Side-chain changes in an antibody Fv modelled against BkdR

The target was BkdR, the bacterial transcriptional regulator of the isoleucine and valine catabolism operon.

Target sequence: MHLLEEQGVIDGYVALLNPAAVDLRFTAFVRITLERQDKATVEHFAKEMEKAPEVLECHLMAGSYDYLLRVTVRDLDDYQRFQMETLTKIKGIRNVETEIPLKRIKQTTRLPI

Starting Fv, with each chain numbered sequentially (H: heavy, L: light; target residues unprefixed): VH: EVQLQQSGPVLVKPGASVKISCKASGYQSNVWFIHWVRQSNGKSLEWIGRIFELLGETSYKHNFKDKASLTVDKSSSTAYMELHSLTSEDSAVYYCARDFIAYWGQGTTLTVSS VL: QAVVTQESALTTSPGETVTLTCRSSTGAVTTSNYANWVQEKPDHLFTGLIAGTTFRPPGVPARFSGSLIGDKAALTITGAQTEDEAIYFCALSYDGISVFGGGTKLTVL

A model of the two together, with the target as the first chain:
């Protein structure tokens, strides 16, 4: 047994997939503002985000908006499908603001240890 | 609820250009496709093209590439289609549609007559 | 170049299930064709019923469903109603270029 796994230093193992090889060629960063910050609204939003496989990251933000998502899909049409199927159906969203990265300069899970 | 409001009917002479507007309201997103479609003689639908609001990226059906020009004014949530070098064959009802052609405008009748 | 083909007309009765199909000249219809189904009612009233093959927008009655059946996209109306008498168009996307079918006139007697 690996000691680092027992100590919780190694959290798990995943393959690093080439997104283009699995036809996931489009990334968006999505800023979400909720209508209200009450418990029911926040819990409903979080539940829907956990169910959405397209959402690779969802962070509660300190600032002018509430959540930042990183979304991965096949293309722009698939992003519109994601918006229609997932985002427009969530009660309590006030604003959805999409930002599309034009170039990925760096993205890594490698910790600077 | 998304609502699309188009500009009013247009009567022009052959060779003219026209600009049709499509104003969206009710949806709180900065990201959408606007599609443009025409219906001649009340039967068939022809897809003309689409524009992606955020990036200004356009796609046109090949026979409309020199006929139509699509633009968007993000600040007013208004899309525009300019039609060039009009002939009587361009007389039709022109529609804008959004979100995979789910939400439709009321249509703009274009009549090209000498 | 792609041609999208639909039944020209179908007849059904209230309460029956009817399926409209949408065929591509280029081969089997897949989810990458993002099949759309649009209803035209008499006064040039267009309503999107199904987007992206299976998605039903909010406010569209649950009796409308979209699917892939064999090599075709399909719109199924489960328990047709008299108000469903209309013309139904499908559109298929080919790398961001959409092509409409000729439309299916549905009569509900």
């Amino acid at each position: 047994m690996h000691l680092l796994e027992e100590q919780g230093v190694i959290d798990g193992y995943v393959a690093l997939l080439n997104p283009a090889a699995v036809d996931l060629r489009f990334t968006a960063f999505v800023r979400i503002t909720l209508e209200r910050q009450d418990k029911a609204t926040v819990e409903h939003f979080a539940k829907e985000m956990e169910k959405a496989p397209e959402v690779l990251e969802c962070h509660l933000m300190a600032g002018s908006y509430d959540y930042l998502l990183r979304v991965t899909v096949r293309d722009l049409d698939d992003y519109q499908r994601f918006q229609m199927e997932t985002l427009t159906k969530i009660k309590g969203i006030r604003n959805v603001e999409t930002e599309i990265p034009l170039k990925r300069i760096k993205q890594t899970t490698r910790l600077p240890i | 609820e998304v609502q699309l409001q188009q500009s009013g009917p247009v009567l022009v002479k052959p060779g003219a250009s026209v600009k049709i507007s499509c104003k969206a309201s009710g949806y709180q997103s900065n990201v959408w496709f606007i599609h443009w479609v025409r219906q001649s003689n009340g039967k068939s639908l022809e897809w003309i093209g689409r524009i992606f609001e955020l990036l200004g990226e356009t796609s046109y059906k090949h026979n409309f590439k020199d006929k139509a020009s699509l633009t968007v004014d993000k600040s007013s949530s208004t899309a525009y289609m300019e039609l060039h070098s009009l002939t009587s064959e361009d007389s039709a009802v022109y529609y804008c549609a959004r979100d995979f052609i789910a939400y439709w405008g009321q249509g703009t009748t274009l009549t090209v007559s000498s | 170049q792609a041609v999208v083909t639909q039944e020209s007309a179908l007849t059904t009765s209230p309460g029956e299930t009817v399926t409209l199909t949408c065929r591509s000249s280029t081969g089997a219809v897949t989810t990458s064709n993002y099949a759309n189904w649009v209803q035209e009612k008499p006064d040039h009233l267009f309503t999107g019923l199904i987007a992206g093959t299976t998605f039903r927008p909010p406010g569209v009655p649950a009796r409308f469903s979209g699917s892939l059946i064999g090599d075709k996209a399909a719109l199924t109306i489960t328990g047709a109603q008299t108000e469903d008498e209309a013309i139904y168009f499908c559109a298929l996307s080919y790398d961001g270029i959409s092509v409409f079918g000729g439309g299916t006139k549905l009569t509900v007697l």

All structures and outcomes reflect how a computational model saw the interface, and none was measured in a laboratory.

Upon the change H:Phe100Leu in CDR-H3, the complex was predicted to form about as readily as with the starting design. The phenylalanine had lain against Asp77, Gln80, Arg81 and Met84 on a target helix, whereas leucine reached only Arg81 and Met84. A smaller hydrophobic group apparently sufficed here. The starting sequence remained the working design.

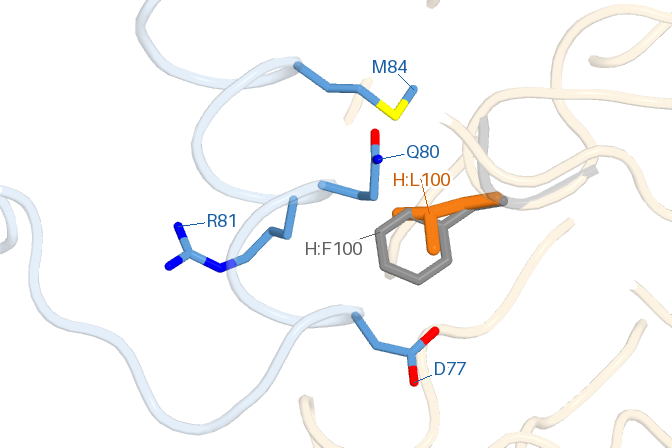
H:Phe100Leu beside Asp77, Gln80, Arg81 and Met84, with the old side chain gray, the new one orange and target residues blue. These views use one predicted model apiece and draw its polar contacts as dashes; only those that persist from model to model count as bonds in the text.

H:Gln28Tyr, in CDR-H1, probably left the modelled binder holding the target about as tightly. Glutamine had only grazed the strand from Arg94 to Val96, while tyrosine packed against Ile93 and Val96 and made a main-chain hydrogen bond with Val96. H:Asp99 also gained a bond to Gln80, but light-chain packing on Met84 and Lys89 was lost. Gains and losses may have cancelled, and the change was not kept.

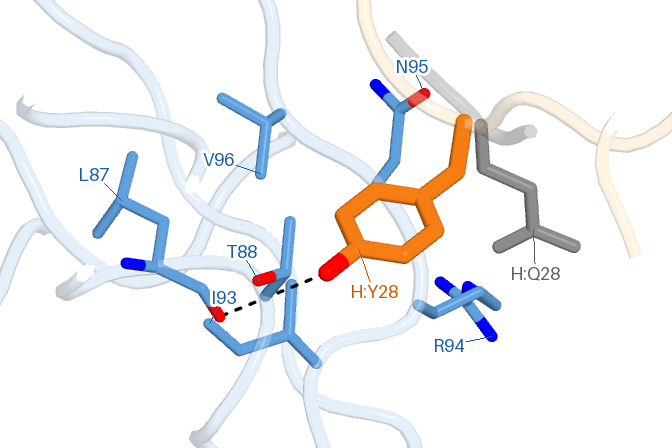
H:Gln28Tyr with Leu87, Thr88 and the segment from Ile93 to Val96.

The prediction for L:Pro57Ile, in CDR-L2, was essentially unaltered binding. Proline had made no consistent contact with the target, and isoleucine merely brushed Met84, presumably burying too little surface to matter. Proline was retained.

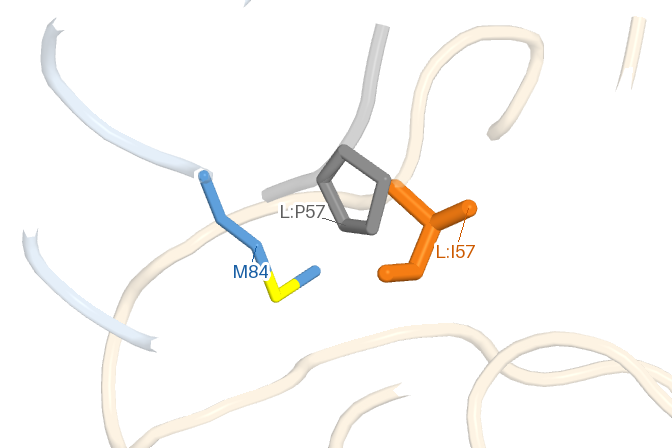
L:Pro57Ile near Met84.

Upon the paired changes H:Val31Gly in CDR-H1 and H:Leu55Phe in CDR-H2, the complex was predicted to form more readily. Valine had packed on Tyr79 and Thr98, whereas glycine hydrogen-bonded through its backbone to Gln80 and Gln83. The neighbouring H:Asn30 gained bonds to Glu97 and Thr98, suggesting that removal of a side chain let the loop settle closer. At H:55, a marginal leucine gave way to a ring that packed on the hydrophobic Leu76 and Ile100, although H:Phe52 lost Ile100 and L:Tyr34 lost Asp75 and Asp78. This mutant alone could not apportion the credit, and both changes entered the working design.

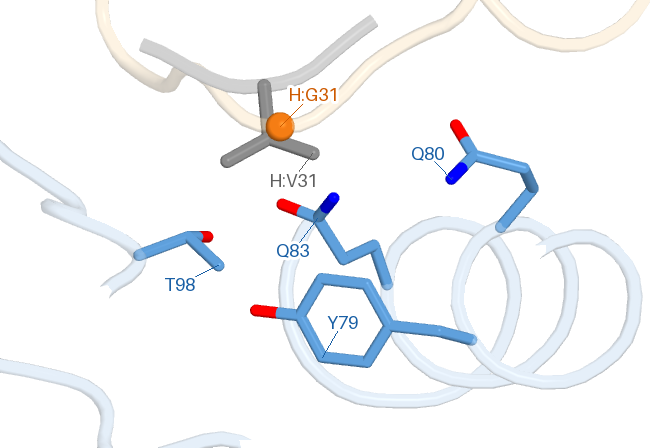
H:Val31Gly with Tyr79, Gln80, Gln83 and Thr98.

H:Asp99Gln, in CDR-H3, probably made the modelled binder hold the target more tightly. Both residues made only glancing contact with Met84, so the contacts did not explain the gain. Removing a negative charge from the edge of the interface may have helped. The glutamine was carried forward, joining H:Gly31 and H:Phe55 in the working design.

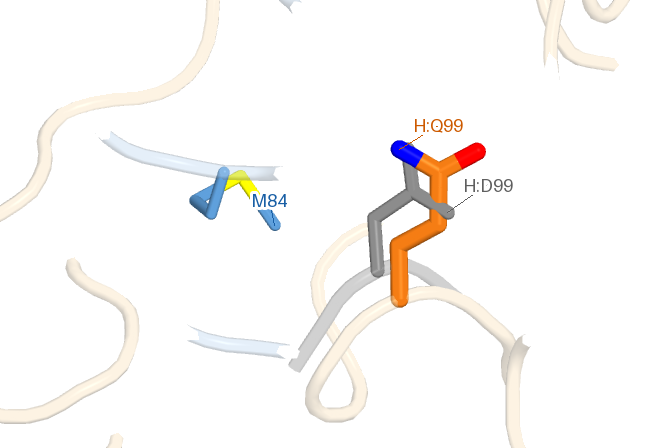
H:Asp99Gln near Met84.

The prediction for H:Phe52Leu in CDR-H2 together with H:Phe100Lys was severely impaired binding. Leucine still packed on Leu76, but lysine kept only Gln80, giving up Arg81 and Met84. H:Asn30 lost bonds to Gln83, Glu97 and Thr98, while H:Tyr27 and H:Ser29 found new contacts, as though CDR-H1 had shifted. Either change could have been responsible, and neither was kept.

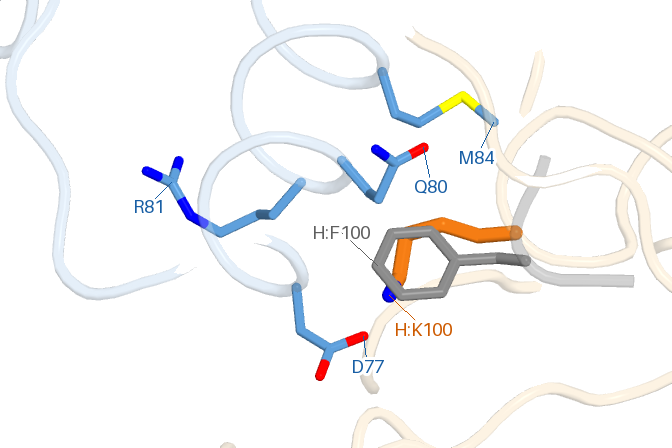
H:Phe100Lys with Asp77, Gln80, Arg81 and Met84.

Upon the reversion H:Gly31Val, the complex was predicted to form far less readily. Valine packed on Thr98, but the backbone bonds to Gln80 and Gln83 disappeared. So did the contacts of H:Gln28 and H:Ser29 with Val96 and the bond from H:Asn30 to Gln83. This single change showed that glycine mattered in the working design, probably because a branched side chain hindered the close fit of the loop. Glycine stayed.

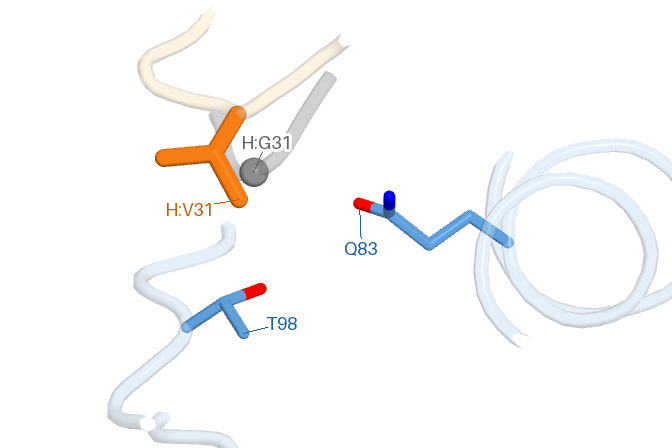
H:Gly31Val with Gln83 and Thr98.

H:Ser29Trp in CDR-H1, combined with H:Arg50Asn in CDR-H2, probably left the modelled binder holding the target far less tightly. Serine had packed on Val96, and tryptophan added Leu87, Thr88 and a hydrogen bond to Gln83. The short, neutral asparagine, however, had no steady contact in place of the arginine's salt bridge with Asp77, and H:Asn30 lost bonds to Gln83, Glu97 and Thr98. The missing charge, the added bulk or both may have been at fault. The pair was discarded.

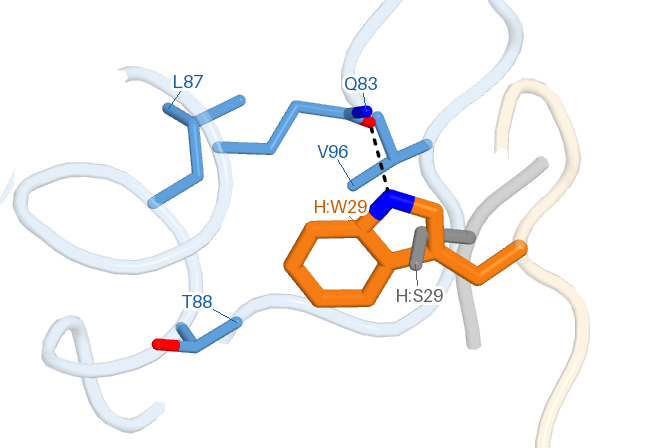
H:Ser29Trp with Gln83, Leu87, Thr88 and Val96.

The prediction for H:Gly31Val with the CDR-H2 change H:Glu57Leu was greatly impaired binding. Position H:57 only skimmed Leu76 with either residue. Valine again packed on Thr98 and this time preserved the backbone bonds to Gln80 and Gln83, yet H:Asn30 lost bonds to Gln83, Val96 and Glu97. The cost of valine therefore seemed to lie in disturbing its neighbours more than in its own bonding. The working design was unchanged.

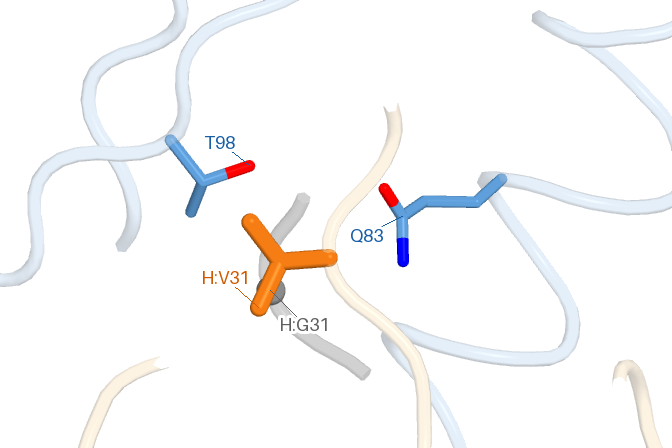
H:Gly31Val, from the mutant also carrying H:Glu57Leu, with Gln83 and Thr98.

Upon H:Ser29Arg, the complex was predicted to form less readily. Arginine maintained the packing on Val96 and reached the backbone of Leu87 with a hydrogen bond, but H:Asn30 lost its bonds to Gln83 and Glu97. As with tryptophan, a large residue here appeared to gain contacts at the expense of the adjacent asparagine. Serine was retained.

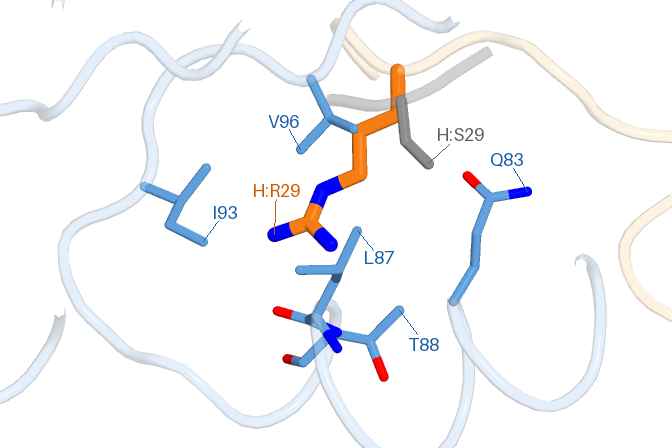
H:Ser29Arg with Gln83, Leu87, Thr88, Ile93 and Val96.

H:Phe52Thr probably left the modelled binder holding the target less tightly. The ring had packed on Leu76, which the small, polar threonine scarcely reached. The contacts of CDR-H1 also rearranged, with H:Ser29 trading Val96 for Gln83 and H:Asn30 losing backbone bonds to Gln83 and Thr98. Good coverage of Leu76 may have helped to position the whole heavy chain, and phenylalanine stayed.

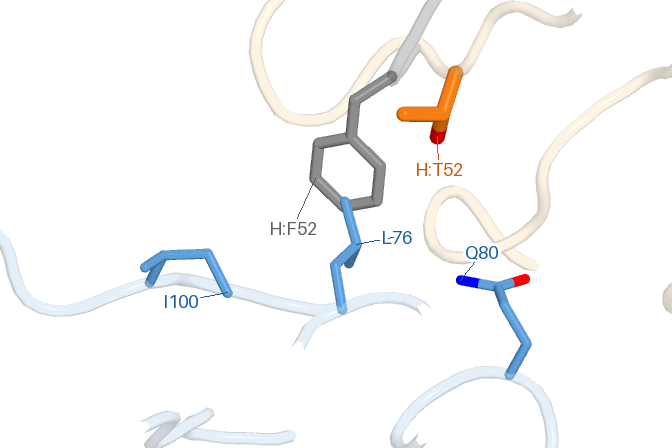
H:Phe52Thr with Leu76, Gln80 and Ile100.

The prediction for H:Phe100Lys with the framework change L:Ala51Val was roughly unaltered binding. Lysine again packed only on Gln80, but valine now rested against Met84, which alanine had hardly touched, and L:Phe55 exchanged Lys89 for Glu85. Valine may have made up for the lost coverage of Met84. Alternatively, lysine was tolerated and the earlier decline owed more to H:Phe52Leu. Neither change was adopted.

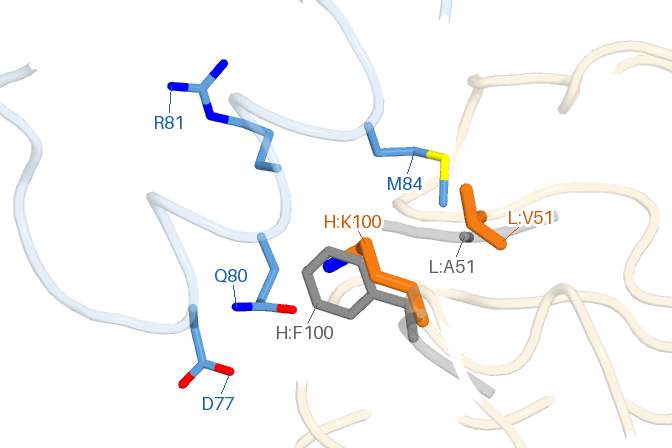
H:Phe100Lys and L:Ala51Val with Asp77, Gln80, Arg81 and Met84.

Upon L:Ser32Asp in CDR-L1 and L:Gly96Leu in CDR-L3, the complex was predicted to form much less readily. Aspartate, like serine, only grazed Arg74 and made no salt bridge despite its complementary charge. Leucine lost the faint contact that glycine had with Asp77. These local differences hardly explained so large a decline, but H:Asn30 again lost bonds to Gln83, Glu97 and Thr98, hinting at a wider shift of the binder. Both changes were dropped.

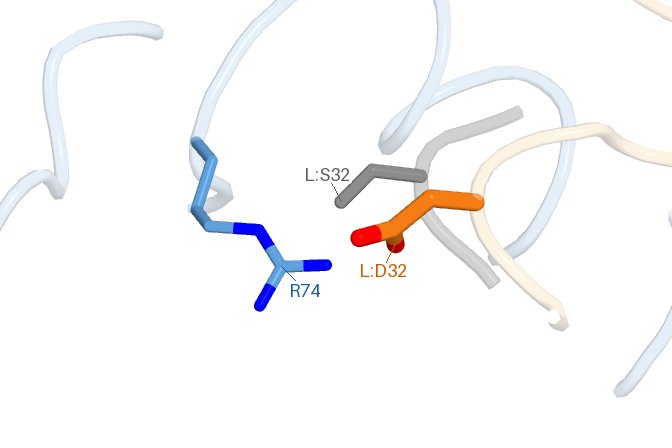
L:Ser32Asp near Arg74.

H:Gln28Asn in CDR-H1, with H:Leu54Gly in CDR-H2, probably left the modelled binder holding the target less tightly. Asparagine preserved the main-chain bond with Val96 and added a hydrogen bond to Asn95. Glycine gave up the leucine's packing on Thr98, and H:Asn30 lost backbone bonds to Gln83 and Thr98, despite some new packing elsewhere. Lost support beside the target strand was a plausible cause, though the changes were not separated. The pair was not kept.

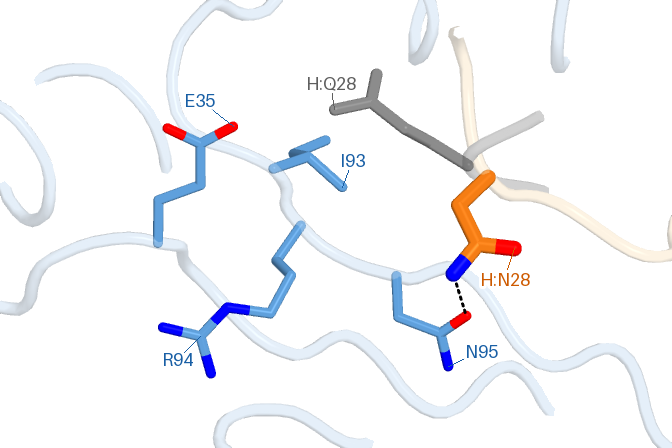
H:Gln28Asn with Glu35, Ile93, Arg94 and Asn95.

The prediction for H:Arg50Thr with H:Phe52Ile was severely impaired binding. The binder could not be placed reliably on the target, so no new contacts could be assigned. Threonine could not reproduce the salt bridge with Asp77, and isoleucine replaced the ring on the adjacent Leu76. Altering both holds on this end of the helix may have been too much, and the working design stood.

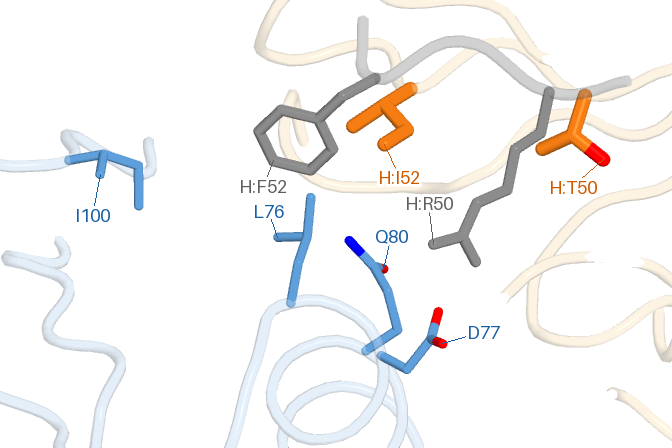
H:Arg50Thr and H:Phe52Ile with Leu76, Asp77, Gln80 and Ile100.

Upon H:Gly31Ile and H:Arg50Lys, the complex was predicted to form far less readily, and its geometry was too uncertain to interpret. Isoleucine put a branched side chain where glycine had bonded to Gln80 and Gln83, which by analogy with valine could have accounted for the decline. Whether lysine, positive but shorter than arginine, could pair with Asp77 thus remained open. Neither change was retained.

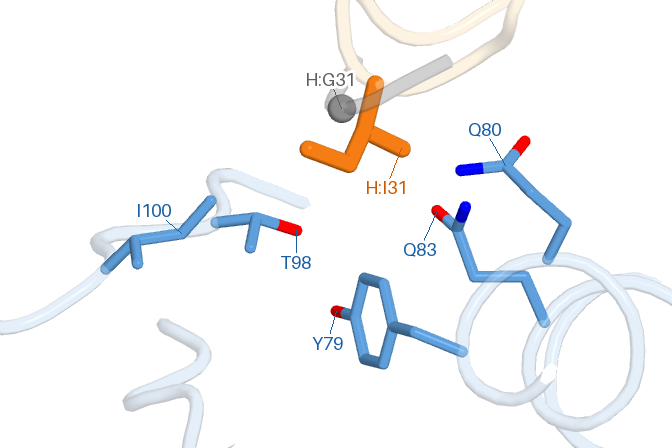
H:Gly31Ile with Tyr79, Gln80, Gln83, Thr98 and Ile100.

H:Arg50Tyr, combined with L:Phe55Tyr in CDR-L2, probably left the modelled binder holding the target far less tightly. Again no dependable arrangement emerged. One change removed the positive charge facing Asp77, and the other added a hydroxyl to a ring that had packed on Met84 and Lys89. The other arginine replacements made the lost salt bridge the likelier cause, without proving it. The mutant was set aside.

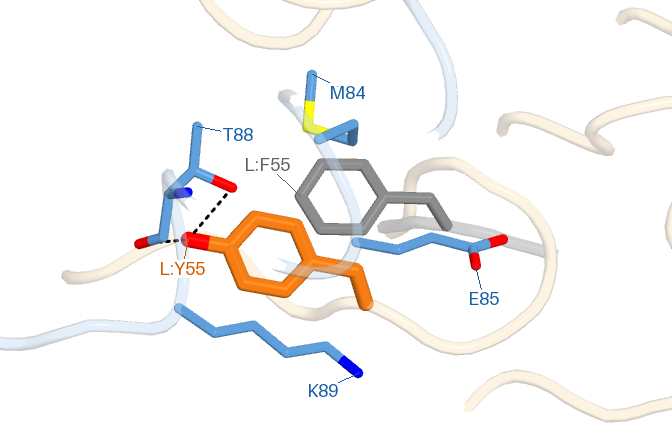
L:Phe55Tyr with Met84, Glu85, Thr88 and Lys89.

The prediction for H:Asn30Ile, in CDR-H1, was greatly impaired binding. Asparagine had bonded through its backbone to Gln83, Val96 and Thr98, and through its side chain to Glu97 and Thr98. Isoleucine kept only a backbone bond to Thr98, and H:Gln28 lost its pairing with Val96, although H:Leu54 gained packing on Ile100. The exposed edge of a strand offers hydrogen-bonding partners that an amide can satisfy and a hydrocarbon cannot, which probably explained the loss. Asparagine stayed.

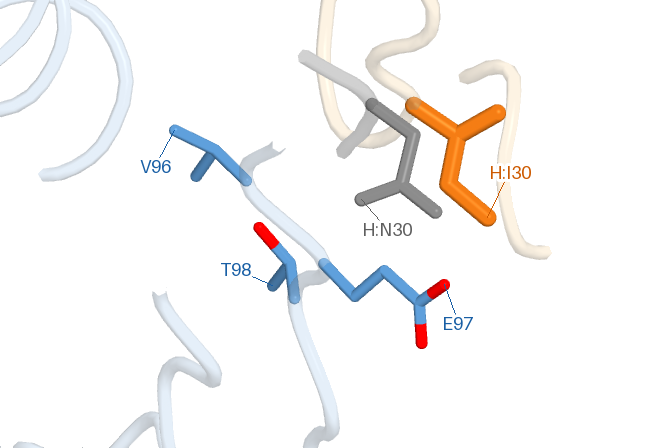
H:Asn30Ile with Val96, Glu97 and Thr98.

The best design overall carried H:Val31Gly, H:Leu55Phe and H:Asp99Gln. It was predicted to bind far better than the starting design, with moderate confidence in the modelled interface.

Final sequence: VH: EVQLQQSGPVLVKPGASVKISCKASGYQSNGWFIHWVRQSNGKSLEWIGRIFELFGETSYKHNFKDKASLTVDKSSSTAYMELHSLTSEDSAVYYCARQFIAYWGQGTTLTVSS VL: QAVVTQESALTTSPGETVTLTCRSSTGAVTTSNYANWVQEKPDHLFTGLIAGTTFRPPGVPARFSGSLIGDKAALTITGAQTEDEAIYFCALSYDGISVFGGGTKLTVL

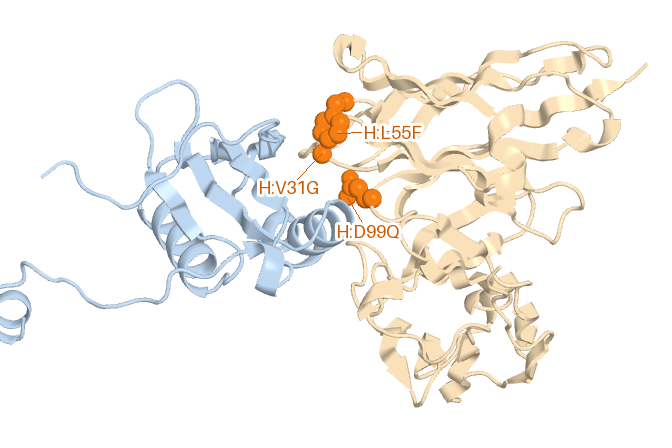
The whole final complex, with the target pale blue, the binder pale orange and side chains that differ from the start as orange spheres.

Taken together, the predictions favored a binder whose CDR-H1 fitted closely between the target helix at Gln80 and Gln83 and the strand from Val96 to Thr98. This called for the amide of asparagine at H:30, glycine at H:31 and a small residue such as serine at H:29, with H:Trp32 packing alongside on the helix. Around Leu76 and Ile100 they favored large hydrophobic groups, supplied by H:Phe33, H:Phe52 and H:Phe55, with H:Leu54 on Thr98. Asp77 appeared to need arginine at H:50, since every mutant lacking it fared far worse, although each carried a second change. Met84 was covered by H:Phe100 and L:Phe55, but H:100 was comparatively tolerant, and neutral glutamine was preferred to aspartate at H:99.

The predictions argued against branched side chains at H:30 or H:31, bulk at H:29, a small polar residue at H:52 and removal of the charge facing Asp77. Extra contacts at the margins brought no evident benefit, and every mutant seen to lose part of the hydrogen-bond network of H:Asn30 was predicted to bind more weakly.